Researcher: The target is an IrrE N-terminal-like domain-containing protein from Gammaproteobacteria: MLDPRNEAQKVLSRLWCDSQFPVDPVTICKSLGLEVVEMALPDKVSGALIKEAGVDPVIVLHQDDHLNRKRFSCAHELGHYISRIESDNTDKEYEYIDLRGPSASTGEDEEEVFANQFAANLLMPNEEVKRLHRKKVAHFEMAIHFGVSVEALKYKLNALELL

The starting binder is an antibody Fv: VH: QVQLQQSGPRLVRPSQTLSLTCAISGDSVTNKQAAWNWIRQSPSRGLEWLGYTFLGPSWRNDYAVSVKSRITVNPDTSRNQFTLQLNSVTPEDTALYYCARGNVLGPPKYWGQGTLVTVSS VL: QSALTQPASVSGSPGQSITISCTGTSSDVMKGNYVSWYQQHPDKAPKVLLYYVSNRRSGVSSRFSGSKSGNTASLTISGLQAEDQADYHCSSLNSSTQLVFGGGTKLTVL

Backbone model:
Amino acid sequence: MLDPRNEAQKVLSRLWCDSQFPVDPVTICKSLGLEVVEMALPDKVSGALIKEAGVDPVIVLHQDDHLNRKRFSCAHELGHYISRIESDNTDKEYEYIDLRGPSASTGEDEEEVFANQFAANLLMPNEEVKRLHRKKVAHFEMAIHFGVSVEALKYKLNALELL
Amino acid sequence: QVQLQQSGPRLVRPSQTLSLTCAISGDSVTNKQAAWNWIRQSPSRGLEWLGYTFLGPSWRNDYAVSVKSRITVNPDTSRNQFTLQLNSVTPEDTALYYCARGNVLGPPKYWGQGTLVTVSS
Amino acid sequence: QSALTQPASVSGSPGQSITISCTGTSSDVMKGNYVSWYQQHPDKAPKVLLYYVSNRRSGVSSRFSGSKSGNTASLTISGLQAEDQADYHCSSLNSSTQLVFGGGTKLTVL
């Protein structure tokens, strides 16, 4: 039932407050008590969210990823945390291990779709994308403004029917 | 398990300041995932959210428009509690006051026992 | 008045189903799926039953269900029991993400 756009907007309004761009997902995560670390990971792994009993949740990023990829991966893992926030199990263990490339074909599709849409809406809020588009800002300048890849920006523009 | 224990006076004179305290056990007021709320209930207005505080990058507050000019919610980290201060009260502030804890991004989940506060001369 | 409107009272007999409505006085309070439902017995604090429209809190009976259509959310209690007699409140978030409550509904089990 969660709407990734509404969740991203709630996070921004309560935890990011000053409407500056680029949005910093690491700072937001730290404000929620999430630890963010970079590590050497298997080449197939792009990131993870890990919660162990009695320990604050940890977001793990691949140390060798490009900065913009790390930002998106961090926002994506935050999306997994958000989807679990209303659970009654306050100290339950869980993990999400995200792989590179095409998604696995099965039952986790909805969680990954939510996490990707949450990340896109956190980093590239609709109204700011539309504002820059109306001003005819070049795509590479928009990507720099949001701190995302041009590819990620183009997916967002396509989702808004602005390509 | 999180428990909230309220204390404070039950009678306050008009124009004075209403002050209530909520003591926390089973959690810390500095828990970055928690928001610390005050809510009141009266027969005429039902439940009414007043405001909260939480620890983000720094302590942050949000307050209902109806009380924003008169309300302060403060953490007390040394005593693991948080307080409500409502200035310039009138008889319309007579209500049952609750403190409540929820996730910073969610609704209140753990509620105190309630404190009936009467504002009258 | 309240940003969310509930009927002042409803009643039902044991075994029946009843529904309590919660209607936004404007569309802003119902745009998201932030509706929660609370049960409150006399002299007790409210207790969350449902959140995000239809998600039951752990330990809440499946007799309690929620839905939303347009500007109106509904709490349905099936198989009504004597202990269901209580006040029921809805809440949502307004456009400033502040919590707002309905006026409450007294349920009487006959």
């Amino acid at each position: 039932m969660l709407d990734p756009r509404n969740e991203a907007q709630k996070v921004l309004s309560r935890l990011w407050c000053d409407s500056q761009f680029p949005v910093d997902p690491v700072t937001i995560c730290k404000s929620l008590g999430l630890e963010v670390v970079e590590m050497a990971l298997p080449d197939k792994v792009s990131g993870a969210l890990i919660k162990e009993a009695g320990v604050d949740p940890v977001i793990v990023l691949h140390q060798d990823d490009h900065l913009n990829r790390k930002r998106f991966s961090c926002a994506h893992e935050l999306g997994h945390y958000i989807s679990r926030i209303e659970s009654d199990n306050t100290d339950k263990e869980y993990e999400y291990i995200d792989l590179r490339g095409p998604s696995a074909s099965t039952g986790e599709d909805e969680e990954e779709v939510f996490a990707n849409q949450f990340a896109a809406n956190l980093l590239m809020p609709n109204e700011e994308v539309k504002r820059l588009h109306r001003k005819k800002v070049a795509h590479f300048e928009m990507a720099i403004h949001f701190g995302v890849s041009v590819e990620a920006l183009k997916y967002k523009l396509n989702a808004l029917e602005l390509l | 398990q999180v428990q909230l224990q309220q204390s404070g006076p039950r009678l306050v004179r008009p124009s004075q300041t209403l002050s209530l305290t909520c003591a926390i056990s089973g959690d810390s007021v500095t828990n970055k995932q928690a928001a610390w709320n005050w809510i009141r209930q009266s027969p005429s207005r039902g439940l009414e959210w007043l405001g909260y505080t939480f620890l983000g990058p720094s302590w942050r507050n949000d307050y209902a428009v109806s009380v924003k000019s008169r309300i302060t919610v403060n953490p007390d980290t040394s005593r693991n509690q948080f307080t409500l201060q409502l200035n310039s009260v009138t008889p319309e502030d007579t209500a049952l006051y609750y403190c409540a804890r929820g996730n910073v991004l969610g609704p209140p989940k753990y509620w105190g026992q309630g404190t009936l506060v009467t504002v009258s001369s | 008045q309240s940003a969310l409107t509930q009927p002042a009272s409803v009643s039902g007999s044991p075994g029946q189903s009843i529904t309590i409505s919660c209607t936004g006085t404007s569309s802003d309070v119902m745009k998201g799926n932030y509706v929660s439902w609370y049960q409150q017995h006399p002299d007790k604090a409210p207790k969350v039953l449902l959140y995000y429209v239809s998600n039951r809190r752990s330990g809440v009976s499946s007799r309690f269900s929620g839905s939303k259509s347009g500007n109106t959310a509904s709490l349905t209690i099936s198989g009504l029991q004597a202990e269901d007699q209580a006040d029921y409140h809805c809440s949502s978030l307004n456009s400033s993400t502040q919590l707002v409550f309905g006026g409450g509904t007294k349920l009487t089990v006959l």

Where do they meet?

Modeller: Mainly along the target's helices, around N6 to L15, S31, L32, Y81 and I85, with loop contacts including M1, E86 and D88. H: and L: mark the binder's heavy and light chains, each numbered sequentially, and target residues have no prefix. All structures and outcomes here are computed predictions, not laboratory measurements.

Researcher: H:Q33, in CDR-H1, hydrogen-bonds to Y81. Does the H:Q33R variant lose affinity for the target?

Modeller: Yes, predicted affinity falls sharply, and no reliable bound arrangement emerges. Arginine's length and charge may be a poor substitute for the neutral amide.

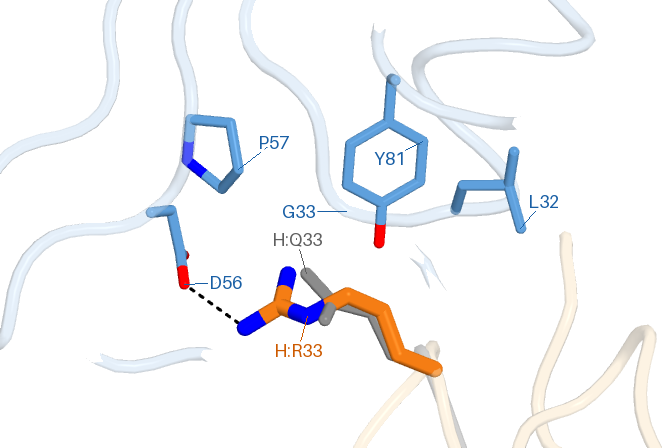
H:Q33R, with the old side chain gray, the new one orange and target residues, including L32, G33 and Y81, blue. In every panel, a dashed line is a polar contact in that particular model; only those that persist from model to model count as bonds in the text.

Researcher: L:G32, in CDR-L1, just brushes N6. Would L:G32M bind less well than the incumbent, our best design so far?

Modeller: Yes, it is expected to bind far less well, and its placement is uncertain. The loop may need glycine's small size or backbone freedom.

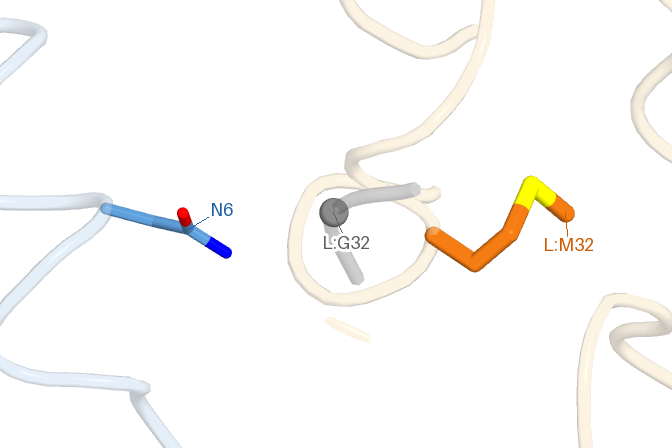
L:G32M beside target residue N6.

Researcher: Identify the impact on binding strength of H:Q33V, which replaces the glutamine bonded to Y81.

Modeller: Computed binding strength decreases greatly, leaving no trustworthy pose. Valine's short, branched side chain cannot form that hydrogen bond, which may explain the loss.

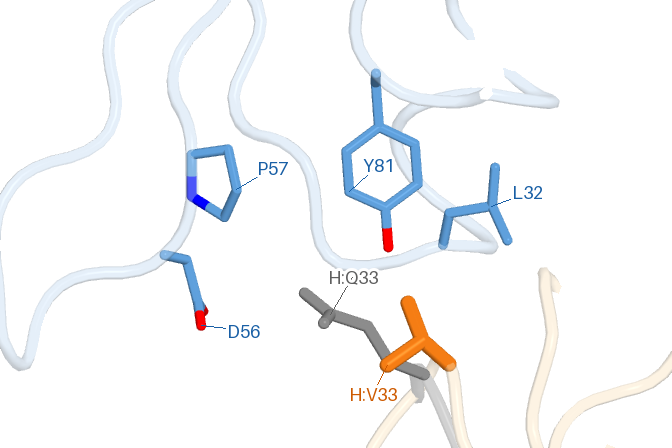
H:Q33V overlaid on the earlier design's pose, near L32 and Y81.

Researcher: H:P57, in CDR-H2, rests against S31. Is binding lost with H:P57L?

Modeller: No, predicted binding improves, and this design becomes the incumbent. Leucine touches T27 as well as S31, although H:R60 loses its hydrogen bond to the R14 backbone. Reaching further along the helix probably helps, as might releasing proline's backbone constraint.

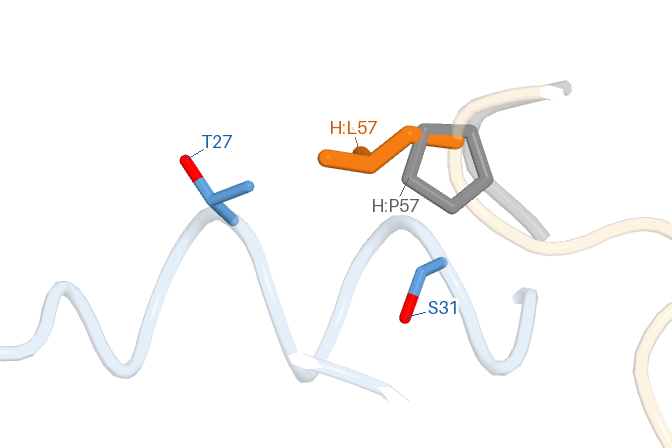
H:P57L with target residues T27 and S31.

Researcher: H:K32, in CDR-H1, lies against S31 and G33. Is H:K32E predicted to strengthen or weaken binding?

Modeller: It is predicted to weaken it severely, with no dependable contacts to inspect. This residue sits by the end of a target helix, where exposed backbone carbonyls could favor a positive charge over a negative one.

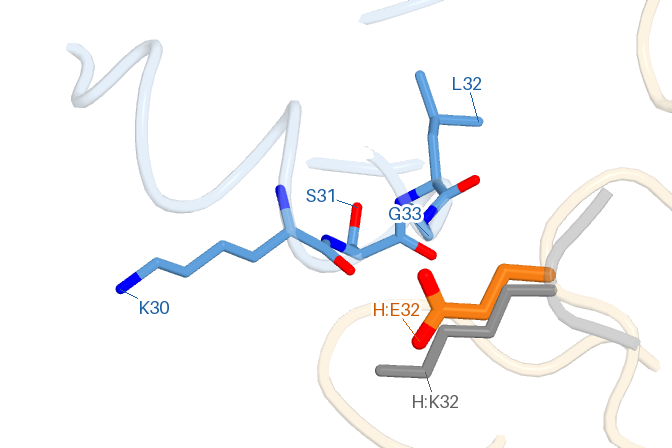
H:K32E overlaid on the earlier design's pose, beside K30, S31, L32 and G33.

Researcher: H:Q33M swaps Y81's hydrogen-bond partner for methionine. Does it bind more tightly or more loosely than the incumbent?

Modeller: Far more loosely in the prediction, without a convincing pose. Methionine is roughly glutamine's size, so together with arginine and valine it suggests that the amide itself matters.

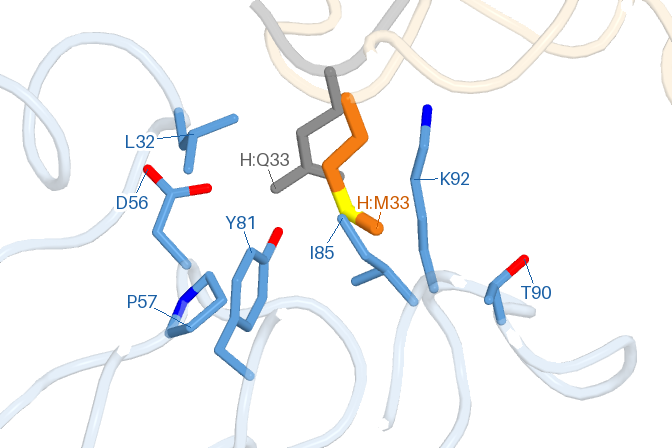
H:Q33M among target residues including L32, Y81 and I85.

Researcher: L:R57, in CDR-L2, now only grazes D88. Does L:R57P lose affinity?

Modeller: No, it gains predicted affinity and joins H:P57L in the incumbent. Proline also makes little contact with D88, but H:K109 forms a salt bridge to that aspartate. The benefit may be indirect, perhaps through a stiffer loop.

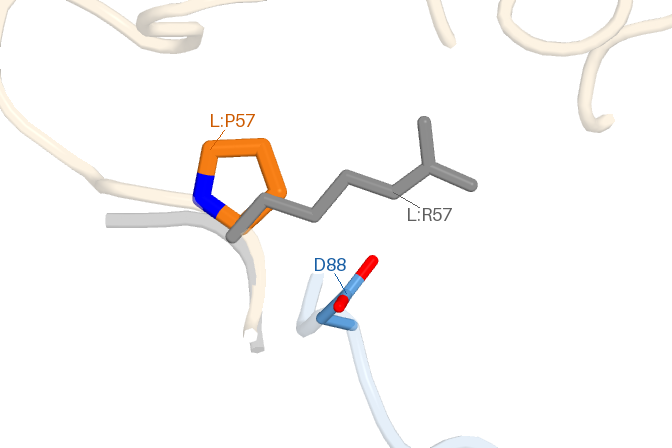
L:R57P beside target residue D88.

Researcher: L:Y34, in CDR-L1, lies against N6, E7 and K10, hydrogen-bonding to E7 and the N6 backbone. L:T97, in CDR-L3, touches K10 and bonds to R14 through both backbone and side chain. Would L:Y34D+L:T97F bind less well than the incumbent?

Modeller: No, it is modelled to bind better, and both mutations are carried forward. L:D34 hydrogen-bonds to N6 and forms a salt bridge with K10, despite sitting near the similarly charged E7. L:F97 spreads over Q9, K10 and S13 while keeping its backbone bond to R14. Charge pairing and broader packing could each contribute, but this design cannot separate them.

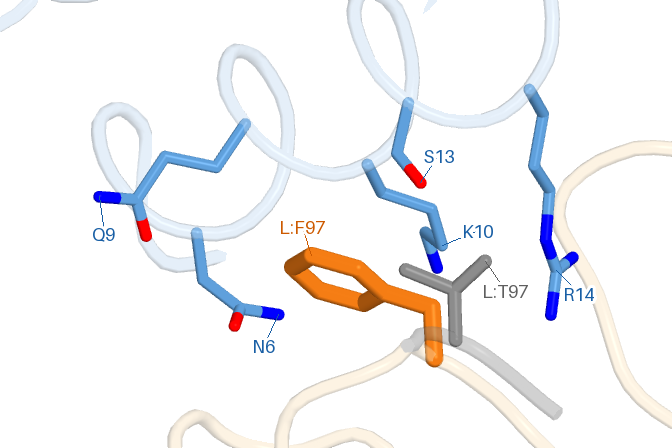
L:T97F with target residues including Q9, K10, S13 and R14.

Researcher: L:P57 makes only marginal contact with D88. What is the impact of L:P57A on binding strength?

Modeller: Predicted strength is essentially unaffected, so proline stays. Alanine skims D88 just as lightly. That argues against proline's stiffness as the explanation, and losing the long, charged arginine may be what matters.

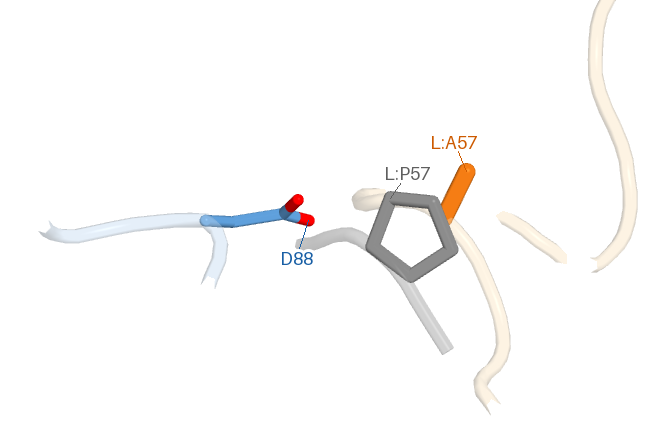
L:P57A beside target residue D88.

Researcher: H:L105, in CDR-H3, nestles against K10 and V11, with a backbone hydrogen bond to K10. L:F97 covers Q9, K10 and S13 and bonds to R14. Is binding lost with H:L105Y+L:F97R?

Modeller: Yes, predicted binding declines steeply, and the antibody cannot be placed with confidence. Tyrosine may crowd the leucine's site, while arginine brings positive charge toward K10 and R14. Either or both could be responsible.

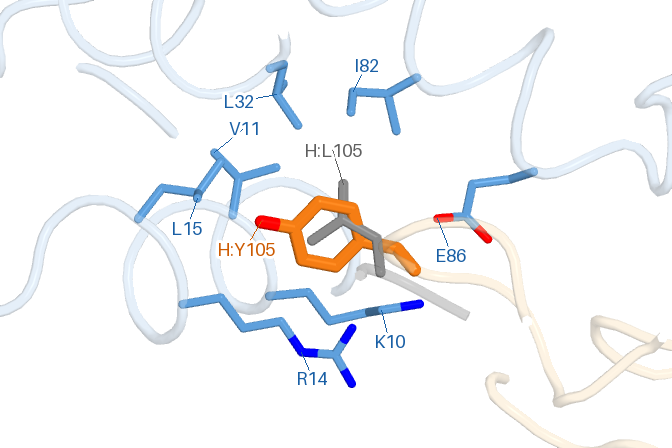
H:L105Y among target residues including K10, V11, R14 and L32.

Researcher: L:D34 bonds to N6 and pairs with K10, close to E7. Is L:D34W predicted to strengthen or weaken binding?

Modeller: It is predicted to weaken it, so aspartate stays. Tryptophan lies against N6 and K10 and hydrogen-bonds to E7. New hydrogen bonds also link the L:K31 backbone to N6 and L:Y51 to the S87 backbone. These apparently do not make up for the lost K10 salt bridge.

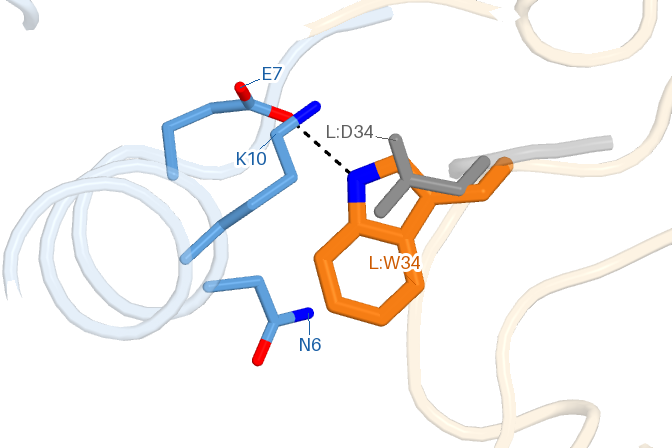
L:D34W with target residues N6, E7 and K10.

Researcher: In CDR-L3, L:L93 lightly contacts K10 and R14, while L:F97 lies across Q9, K10 and S13. Does L:L93F+L:F97N bind more tightly or more loosely than the incumbent?

Modeller: Much more loosely, by prediction, and no credible complex results. Added bulk at L:93 might disturb the loop, and asparagine at L:97 probably gives up the aromatic packing. Neither mutation can be singled out.

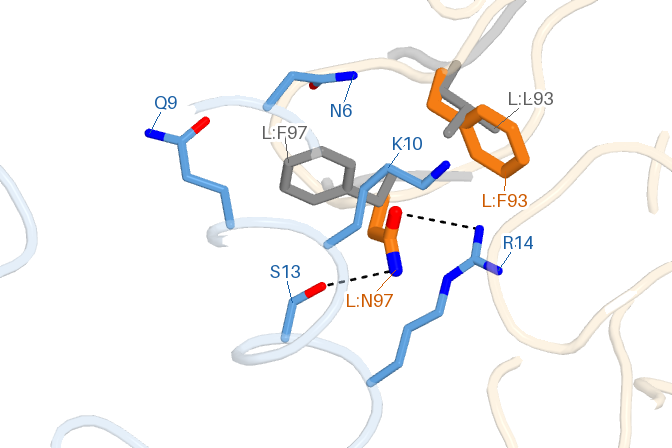
L:L93F+L:F97N with target residues including Q9, K10, S13 and R14.

Researcher: H:F54, in CDR-H2, leans on the target's L15. Does H:F54H lose affinity?

Modeller: No, predicted affinity is roughly preserved, and the incumbent stands. Histidine only brushes L15 and S31. H:L105 gains contact with L32, while H:L57 leaves S31 and the hydrogen bonds from H:Q33 to the L32 backbone and from H:Y52 to R14 disappear. The contacts do not readily explain why this costs so little.

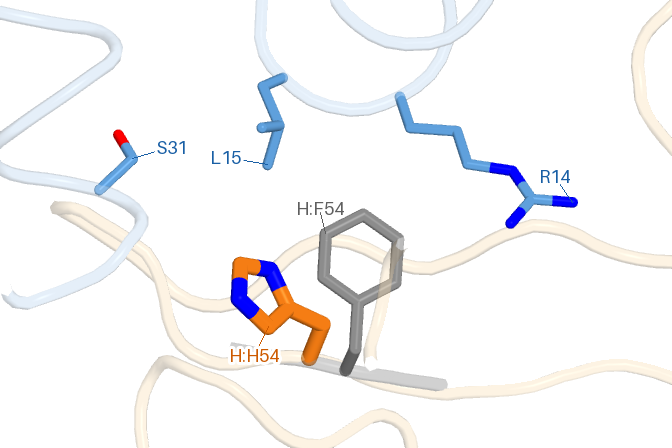
H:F54H with target residues R14, L15 and S31.

Researcher: H:K32 now rests on L32 and G33, and L:P57 hardly reaches D88. Would H:K32R+L:P57A bind less well than the incumbent?

Modeller: No, it is expected to bind about as well, and neither mutation is kept. Arginine touches S31 as well as L32 and G33, while alanine still grazes D88. Since L:P57A alone is neutral, arginine seems an adequate substitute for lysine, consistent with a preference for positive charge.

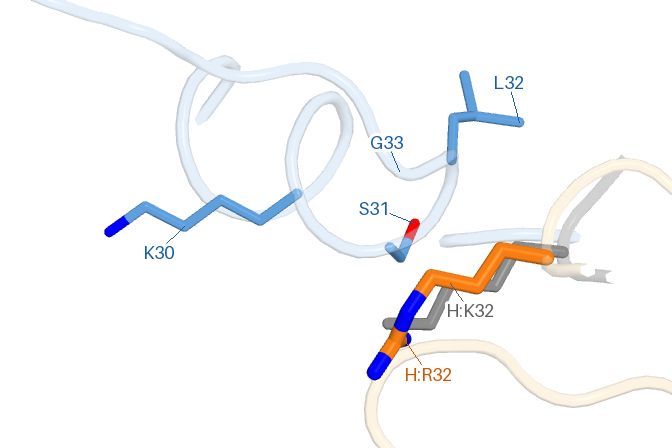
H:K32R with target residues K30, S31, L32 and G33.

Researcher: Which design is best overall?

Modeller: H:P57L+L:Y34D+L:R57P+L:T97F, which has a confidently modelled interface and is predicted to bind far better than the start. Its sequence is: VH: QVQLQQSGPRLVRPSQTLSLTCAISGDSVTNKQAAWNWIRQSPSRGLEWLGYTFLGLSWRNDYAVSVKSRITVNPDTSRNQFTLQLNSVTPEDTALYYCARGNVLGPPKYWGQGTLVTVSS VL: QSALTQPASVSGSPGQSITISCTGTSSDVMKGNDVSWYQQHPDKAPKVLLYYVSNRPSGVSSRFSGSKSGNTASLTISGLQAEDQADYHCSSLNSSFQLVFGGGTKLTVL

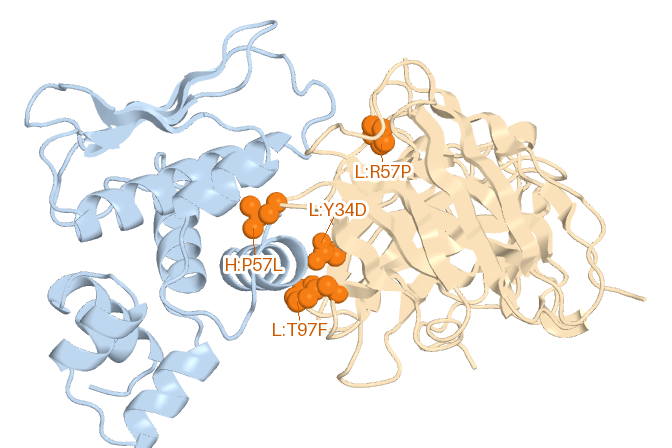
The whole final complex, with the target pale blue, the binder pale orange and side chains that differ from the start as orange spheres.

Researcher: What does this target want from a binder?

Modeller: Around K10, the predictions favor aspartate at L:34 to pair with the charge. They also favor hydrophobic packing from H:L105 and L:F97, though the evidence for those comes from paired mutations. Backbone hydrogen bonds from these two residues and H:V104 hold K10 and R14.

Near S31 and Y81, they favor glutamine at H:33, lysine or arginine at H:32, and leucine over proline at H:57, while H:54 accepts phenylalanine or histidine. Near D88, compact proline or alanine suits L:57.

They disfavor replacing the H:33 amide, making H:32 acidic, and placing methionine at L:32 or tryptophan at L:34. The same goes for combining an aromatic residue at H:105 or L:93 with a polar replacement for L:F97.